User: The target is the bacterial formylmethanofuran dehydrogenase subunit E domain-containing protein.

Target sequence: MSDLQQIARSTAPIVLHDELAAFLGFTPHLSYTLEDAGKFAGHLCPTVATAFEMARRALLELWADQTPERGHIKVDVASQPDSFANGPLAQVIGFVTGAAGVTGFKGIAGRFNRQNLLHFDANLTPFGSVTFTRTDTGAAVRISALGERIPGEPDMAPNMRAALSGDAEALRRFQAAWARRVKFVVEHPEQILDVQHLNPTGSRS

Starting nanobody sequence: QVQLVESGGALVQPGGSLRLSCAASGFTIIIPYMRWYRQAPGKEREWVAGMNLVNSDISYEDSVKGRFTISRDDARNTVYLQMNSLKPEDTAVYYCNVRTLRQYWGQGTQVTVSS

This is the structural model for those sequences.
């Protein structure tokens, strides 16, 4: 098992109650692993891990010691969908929270709608932040990813280039450095996430 | 109040067996995952095994795979670590860990494998 595979499997999942899944007789509780997020995104990188931990932190801030309800979260991502890492970030957050755009599940008999819960807003700041709002209470939190706080790996880029040219030892060193960056995110999310509680009207409190 | 209580640590000879227990109490939400970590003197704490309590998936660190077995008793809200074929390098303080939306650690139980 590679270092990255071990990190993906050893990271605690996020569990949510999902009233739609319960209603349809699938399961009342959904468990989302970091490995699941990696499969969904097609790769496991610091951005995918950060998105996963942003979702976990938002659910903590909004539900505290209660099981979160999937699909009861509005997600507003700062900047455009195609800005830098916003694509993978939003995909993972939507995967966990159930928040979707216009292509989301339309619901059943006016219930369980997943549409219009995930948006991109060019006017939100700072870049790299996501605002999570409970749709039932209006409680909101803004979480910013401070990726620069992940310890640097100065040999990672040279090793990556050498690996792409067939250097197997450089490949092992690159993969180890990559895994260390992902590991830092999931083990020390408090060092890379900034949390700002908002009023129900979205103003800073 | 949330508590994690480990038990079962002891001194054993190489090749021996132990069963560790981790009893969880005071949680108001579903415990999604229970993990075992260990820390040998002078080393970083390392992950050993984990069980997803929602779907029953189990994972082991490579050096313990085939020797250690994690299991659960839902009626007692307890997870076990059966450790067989113990080696001197398994000597460590073993910690139970639960991560819900918050992270919780037990106080640890000492396992010593020595002739």
């Amino acid at each position: 098992m590679s270092d990255l595979q071990q990190i993906a499997r050893s990271t605690a999942p996020i569990v949510l109650h999902d009233e739609l899944a319960a209603f349809l007789g699938f399961t009342p509780h959904l468990s989302y692993t970091l490995e699941d997020a990696g499969k969904f995104a097609g790769h496991l990188c610091p951005t995918v891990a950060t998105a996963f931990e942003m979702a976990r932190r938002a659910l903590l801030e909004l539900w505290a010691d209660q099981t979160p309800e999937r699909g009861h979260i509005k997600v507003d991502v700062a900047s455009q969908p195609d800005s830098f890492a916003n694509g993978p970030l939003a995909q993972v957050i939507g995967f966990v929270t159930g928040a979707a755009g216009v292509t989301g599940f339309k619901g059943i008999a006016g219930r369980f709608n997943r549409q219009n819960l995930l948006h991109f807003d060019a006017n939100l700041t700072p870049f790299g932040s996501v605002t999570f709002t409970r749709t039932d209470t209006g409680a909101a939190v803004r979480i910013s990813a401070l990726g620069e706080r992940i310890p640097g790996e100065p040999d990672m880029a040279p090793n990556m280039r050498a690996a792409l040219s067939g250097d197997a030892e450089a490949l092992r060193r690159f993969q180890a450095a990559w895994a260390r960056r992902v590991k830092f995110v999931v083990e020390h999310p408090e060092q890379i996430l900034d949390v700002q509680h908002l009023n129900p009207t979205g103003s800073r409190s | 109040q949330v508590q994690l209580v480990e038990s079962g640590g002891a001194l054993v000879q190489p090749g021996g067996s132990l069963r560790l227990s981790c009893a969880a109490s005071g949680f108001t939400i579903i415990i999604p995952y229970m993990r075992w970590y260990r820390q040998a003197p002078g080393k970083e704490r390392e992950w050993v095994a984990g069980m997803n309590l929602v779907n029953s998936d189990i994972s082991y660190e490579d050096s313990v795979k085939g020797r250690f077995t994690i299991s659960r008793d839902d009626a007692r809200n307890t997870v076990y670590l059966q450790m067989n074929s113990l080696k001197p390098e398994d000597t460590a303080v073993y910690y139970c860990n639960v991560r819900t939306l918050r992270q919780y650690w037990g106080q640890g139980t000492q396992v010593t494998v020595s002739s």

Expert: Every structure and binding outcome here comes from computation rather than experiment.

User: Numbering each chain sequentially, is the binder's I30V plus Y33R harmful or helpful to the complex?

Expert: Harmful, by prediction, so the starting design remains the current lead. In it, I30 rests against target H29, while Y33 lies on target A12 and P13 and hydrogen-bonds to the backbone of R9. The mutant cannot be placed reliably. A shorter side chain and a charge in place of a ring may both weaken packing, but their effects cannot be separated.

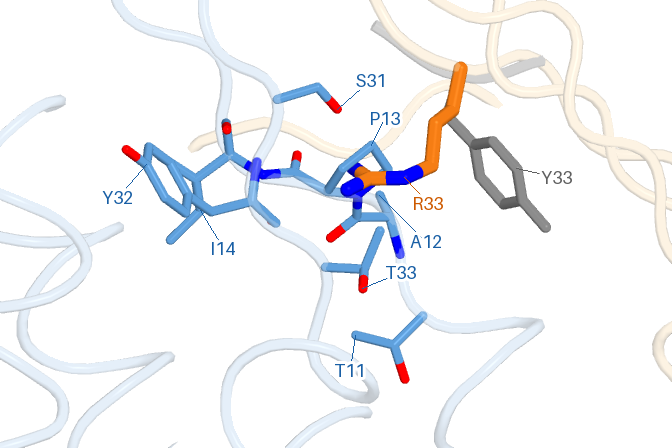
Y33R is overlaid on the earlier pose near target T11, A12 and P13, with the old side chain gray, the new one orange and target residues blue. These views use one predicted model apiece and draw its polar contacts as dashes; a bond that most other predictions lack is treated as absent in the text.

User: How does V54I fare compared with the current lead?

Expert: It is predicted to fare better and becomes the current lead. Like valine, I54 sits against target V15 and S31, where its extra carbon may fill space more snugly. Elsewhere, binder P32 gains contact with target P13, and binder Y104 hydrogen-bonds to target D65. Binder I29 leaves D65, and binder R35 and N52 lose their hydrogen bonds to the target.

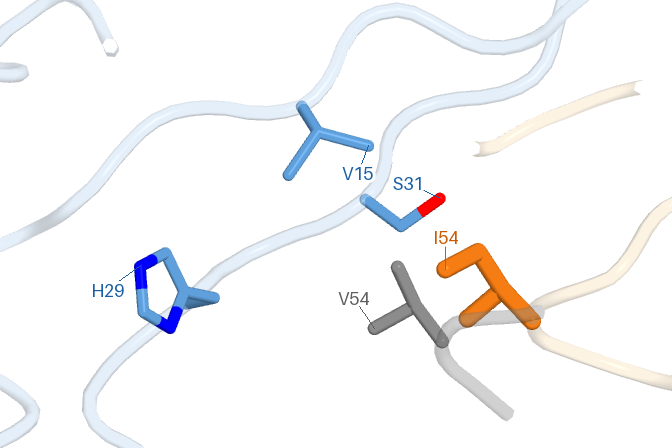
V54I is shown with target V15, H29 and S31.

User: Should I expect I29V with I58T to leave binding intact, or change it?

Expert: Expect a change for the better, and both mutations carry forward. In CDR1, I29 contacts target Q66 and T67, whereas V29 keeps only Q66. In CDR2, position 58 just grazes target R9 either way. These contacts do not explain the gain.

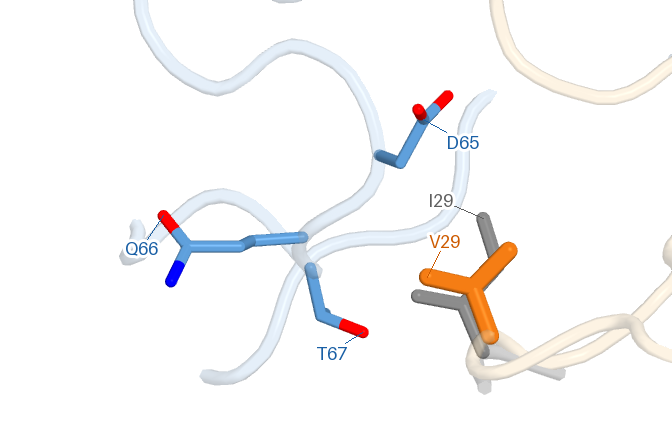
I29V is shown with target D65, Q66 and T67.

User: Is Y33S tolerated without loss of affinity?

Expert: No, predicted affinity drops, and Y33 stays. The tyrosine covers target S10, A12 and P13 and bonds to the R9 backbone, while serine reaches only P13. Binder R35 picks up contacts with target S10 and A12, apparently too little to replace the ring.

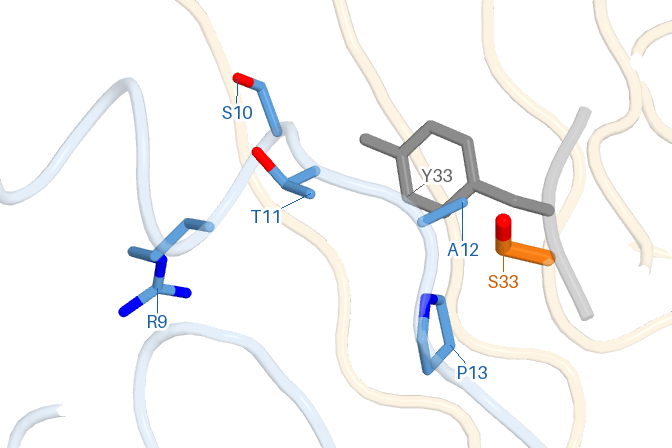
Y33S is shown with target R9 through P13.

User: Does Y104D give better affinity than the current lead has?

Expert: No, predicted affinity is far poorer, and the mutation is dropped. Y104, in CDR3, only brushes target D65 in the current lead, and the mutant has no dependable modelled position. Putting a negative charge near that aspartate may cause repulsion.

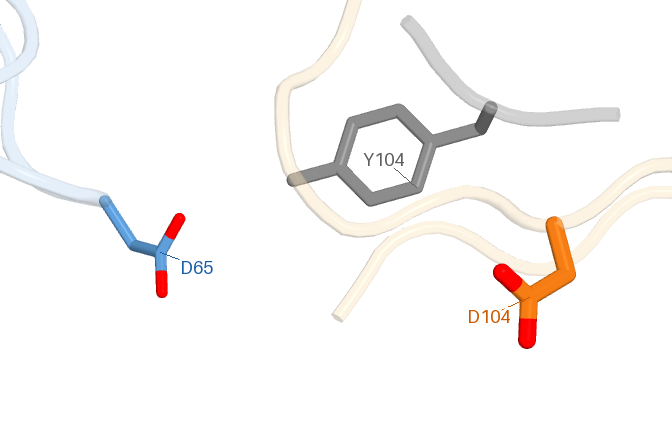
Y104D is overlaid on the earlier pose beside target D65.

User: Is the mutant with Y33F and S59G a stronger binder?

Expert: No, it is modelled as weaker, so neither mutation is kept. F33 lies along target S10 through P13 but lacks the hydroxyl that bonds to the R9 backbone. G59 loses serine's faint contact with target R9 and S10, while binder R35 gains a bond to the S10 backbone. Either mutation could be responsible.

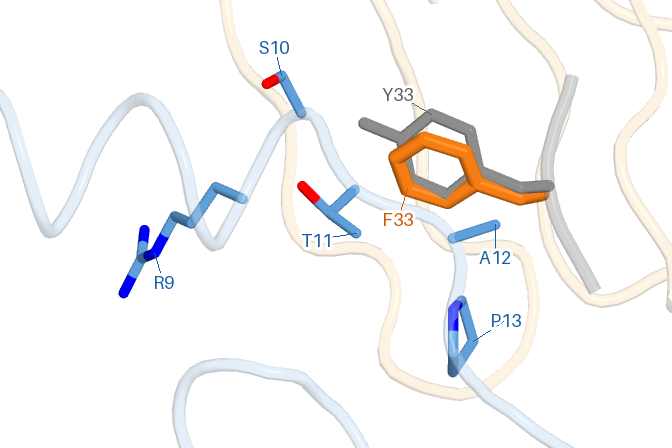
Y33F is shown with target R9 through P13.

User: Does I30T help or harm the complex?

Expert: It is predicted to do great harm, so I30 stays. The isoleucine leans on target H29, and with threonine no convincing arrangement emerges. This target strand probably favors a larger, more hydrophobic partner.

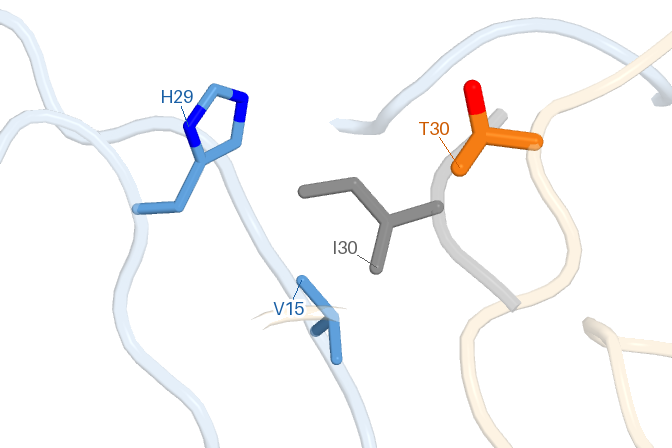
I30T is shown with target V15 and H29.

User: How does Y33M with S56G compare with the current lead?

Expert: It fares better in the predictions and becomes the current lead. M33 gives up the bond to target R9 but lies along S10, T11, A12 and P13. Position 56 has no lasting target contact before or after. Binder V29 regains target T67, and binder D62 comes near the like-charged target D3.

Flexible methionine may fit this surface well, or glycine may let CDR2 relax. F33 touches the same residues in a losing mutant, so contacts alone do not settle it.

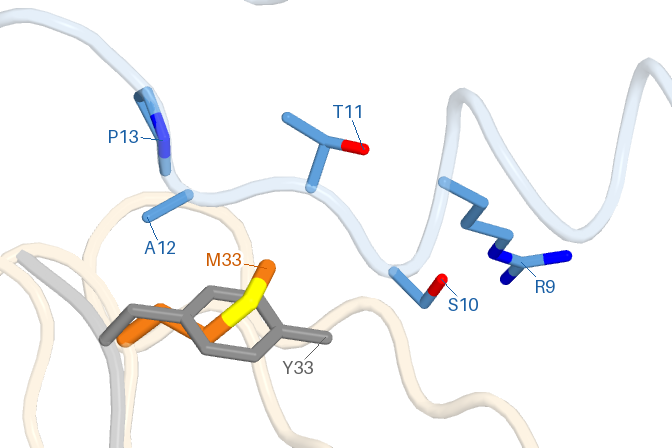
Y33M is shown with target R9 through P13.

User: Would N55S change binding or leave it intact?

Expert: It is expected to leave it intact, and the current lead stands. Neither asparagine nor serine at this CDR2 position holds a contact with the target, which probably explains the indifference.

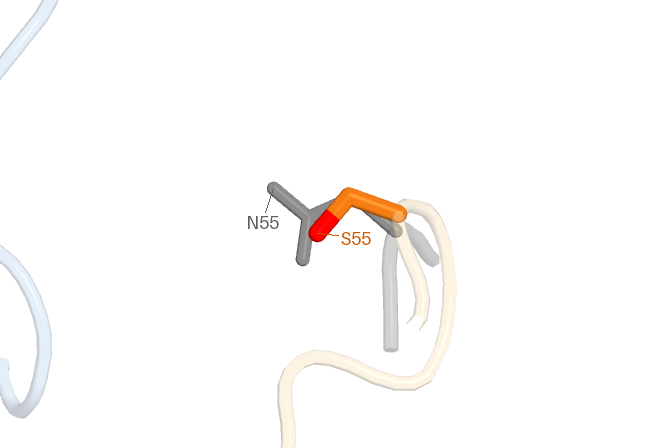
N55S is shown with no target residue close enough to draw.

User: Is M33Y with L53A tolerated without losing affinity?

Expert: No, computed affinity falls sharply, and both are discarded. M33 covers target S10 through P13, L53 has no stable target contact, and the mutant's placement is uncertain. Tyrosine works at 33 in earlier leads, so L53 may support the shape of CDR2, although this pair does not isolate it.

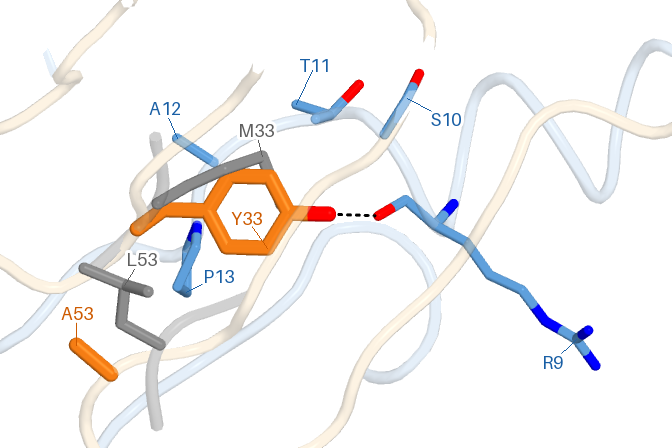
M33Y and L53A are shown with target R9 through P13.

User: Do P32L and S59K together improve affinity?

Expert: No, predicted affinity is much poorer, so neither is kept. P32 sits against target P13, and S59 skims target Q6, R9 and S10. The mutant gives no trustworthy pose. Losing proline may loosen CDR1, and lysine may be repelled by target R9.

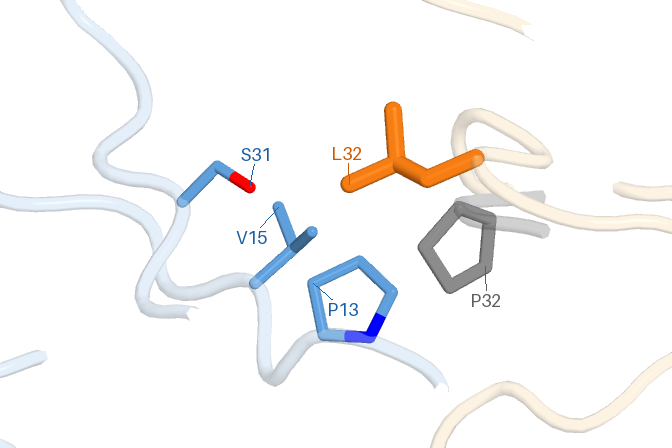
P32L is shown with target P13, V15 and S31.

User: Is the D57N mutant a stronger binder?

Expert: No, it is predicted to bind about as well, and D57 stays. The aspartate both rests against target R9 and forms a salt bridge with it. Neutral asparagine keeps only the packing, suggesting that the charge pair adds little.

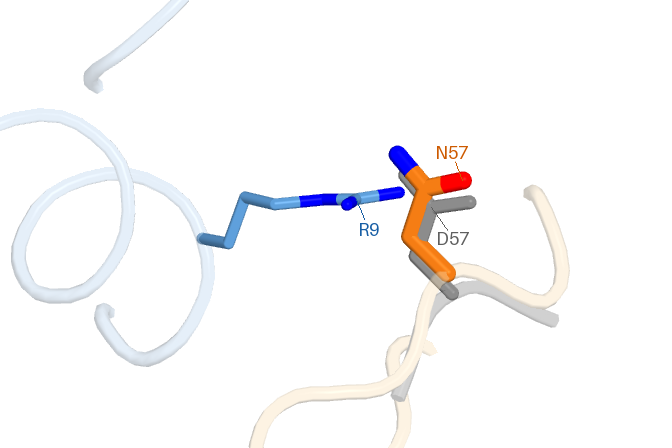
D57N is shown with target R9.

User: Is S59E harmful or helpful?

Expert: Neither; it is computed to be roughly neutral and is not adopted. Where serine makes only glancing contacts, glutamate reaches target M1 and R9 and forms a salt bridge with R9. Binder R99 also gains a hydrogen bond to the backbone of target V186. The cost of stripping water from the charges may offset these additions.

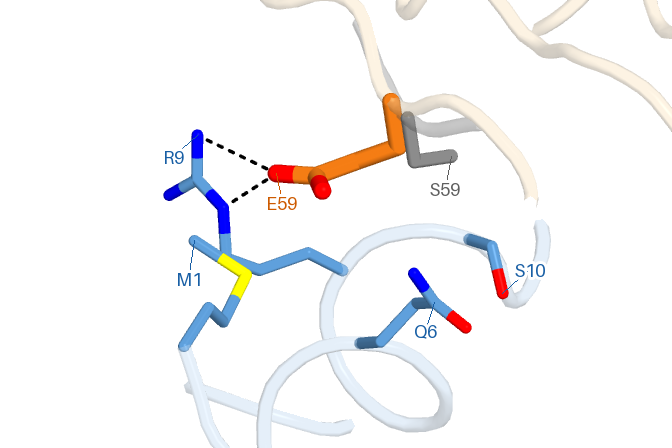
S59E is shown with target M1, Q6, R9 and S10.

User: How does R99E fare against the target?

Expert: It is predicted to fare better and becomes the current lead. R99, in CDR3, pairs with target E53 but also presses against the positively charged target R56. E99 keeps the contact with target A12 and forms a salt bridge with R56, so repulsion probably turns into attraction.

Binder N52 also gains target P13, and binder Y104 bonds to target D65. Binder T28 loses its bond to the D65 backbone, binder W47 leaves target Q6, and binder D62 is no longer near target D3.

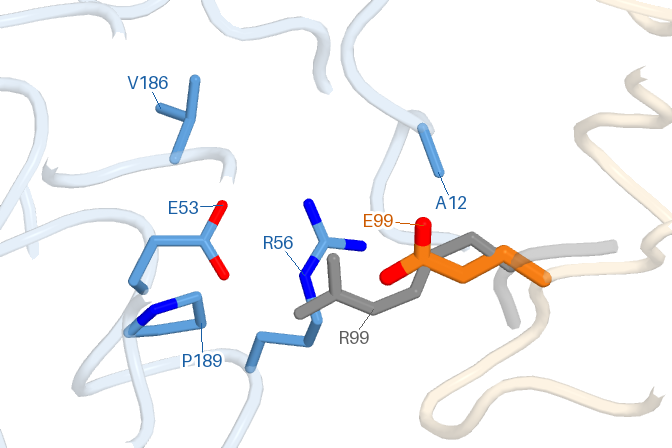
R99E is shown with target A12, E53 and R56.

User: Should I expect T28S to alter binding?

Expert: No, predicted binding stays about the same, and T28 is retained. Threonine only grazes target D65, whereas serine hydrogen-bonds to its backbone. That bond may simply replace one to water.

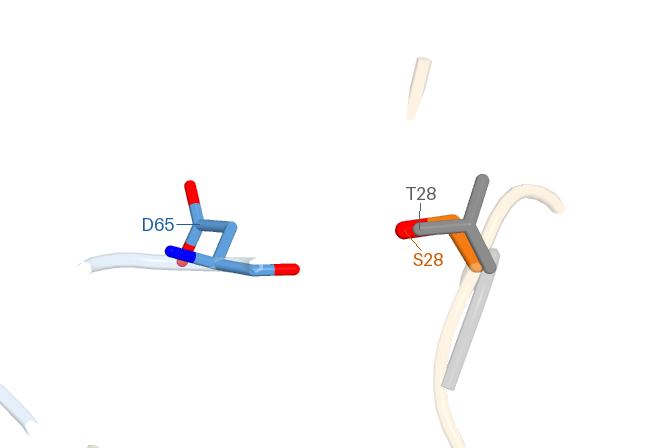
T28S is shown with target D65.

User: Is I54L with T100V tolerated?

Expert: Yes, with modelled affinity about unchanged, so the current lead stands. I54 fits against target V15 and S31, while L54 only skims those and P13. V100 keeps threonine's faint contact with target R56 and adds one with P13. The looser fit at 54 either costs little or is offset by valine.

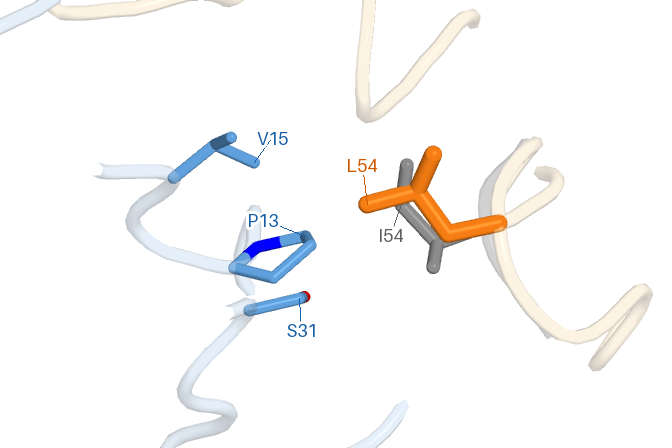
I54L is shown with target P13, V15 and S31.

User: Does D57E with T58I give better affinity?

Expert: No, predicted affinity is about equal, and neither carries forward. E57 preserves the packing and salt bridge with target R9 but approaches the like-charged target E35. Position 58 still hardly reaches R9, and binder I30 loses contact with target V15. The similar chemistry at R9 fits the similar result.

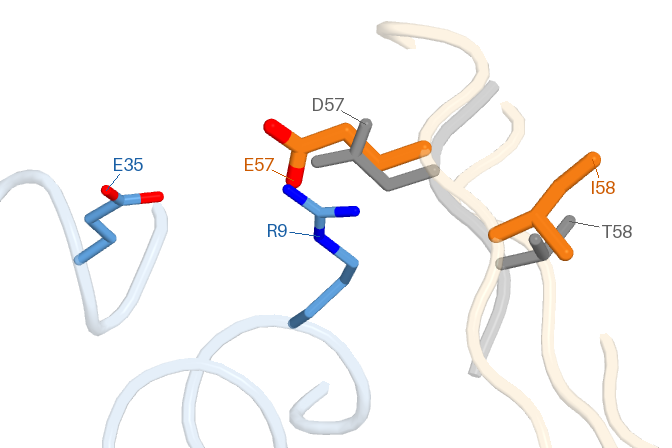
D57E and T58I are shown with target R9 and E35.

User: Which design is best overall, and what does this target want from a binder?

Expert: The best carries I29V, Y33M, V54I, S56G, I58T and R99E. It is predicted to bind far better than the start, with a confidently modelled interface.

Its sequence: QVQLVESGGALVQPGGSLRLSCAASGFTVIIPMMRWYRQAPGKEREWVAGMNLINGDTSYEDSVKGRFTISRDDARNTVYLQMNSLKPEDTAVYYCNVETLRQYWGQGTQVTVSS

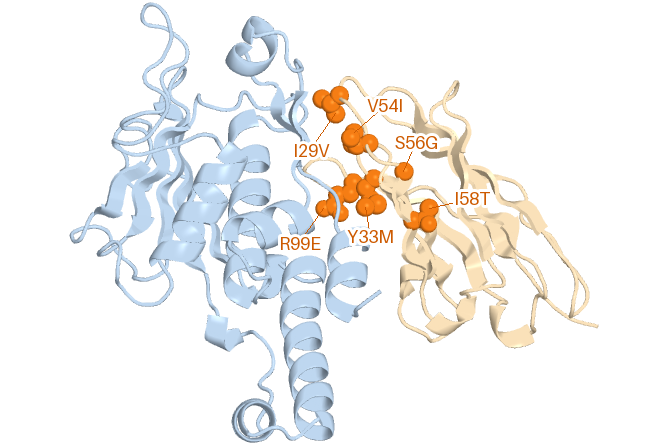
The whole final complex is shown with the target pale blue, the binder pale orange and side chains that differ from the start as orange spheres.

The predictions favor nonpolar side chains over the target's S10 to V15 stretch and its H29 and S31 strand. Binder I30 covers V15 and H29, P32 covers P13 and V15, and I54 covers V15 and S31. Position 33 seems to need a sizeable uncharged side chain along target S10, A12 and P13, with methionine doing best in the company of G56.

In CDR3, they favor an acid at 99 facing target R56. Binder L101 lies on target L59, L60 and P68, and binder R102 pairs with target D65, though neither is tested by mutation. Binder Y104 also bonds to D65.

They disfavor threonine at binder position 30, serine at 33 and aspartate at 104, along with the pairs I30V with Y33R, Y33F with S59G, M33Y with L53A, and P32L with S59K. An extra salt bridge to target R9 or a hydrogen bond from binder position 28 brings no clear predicted gain.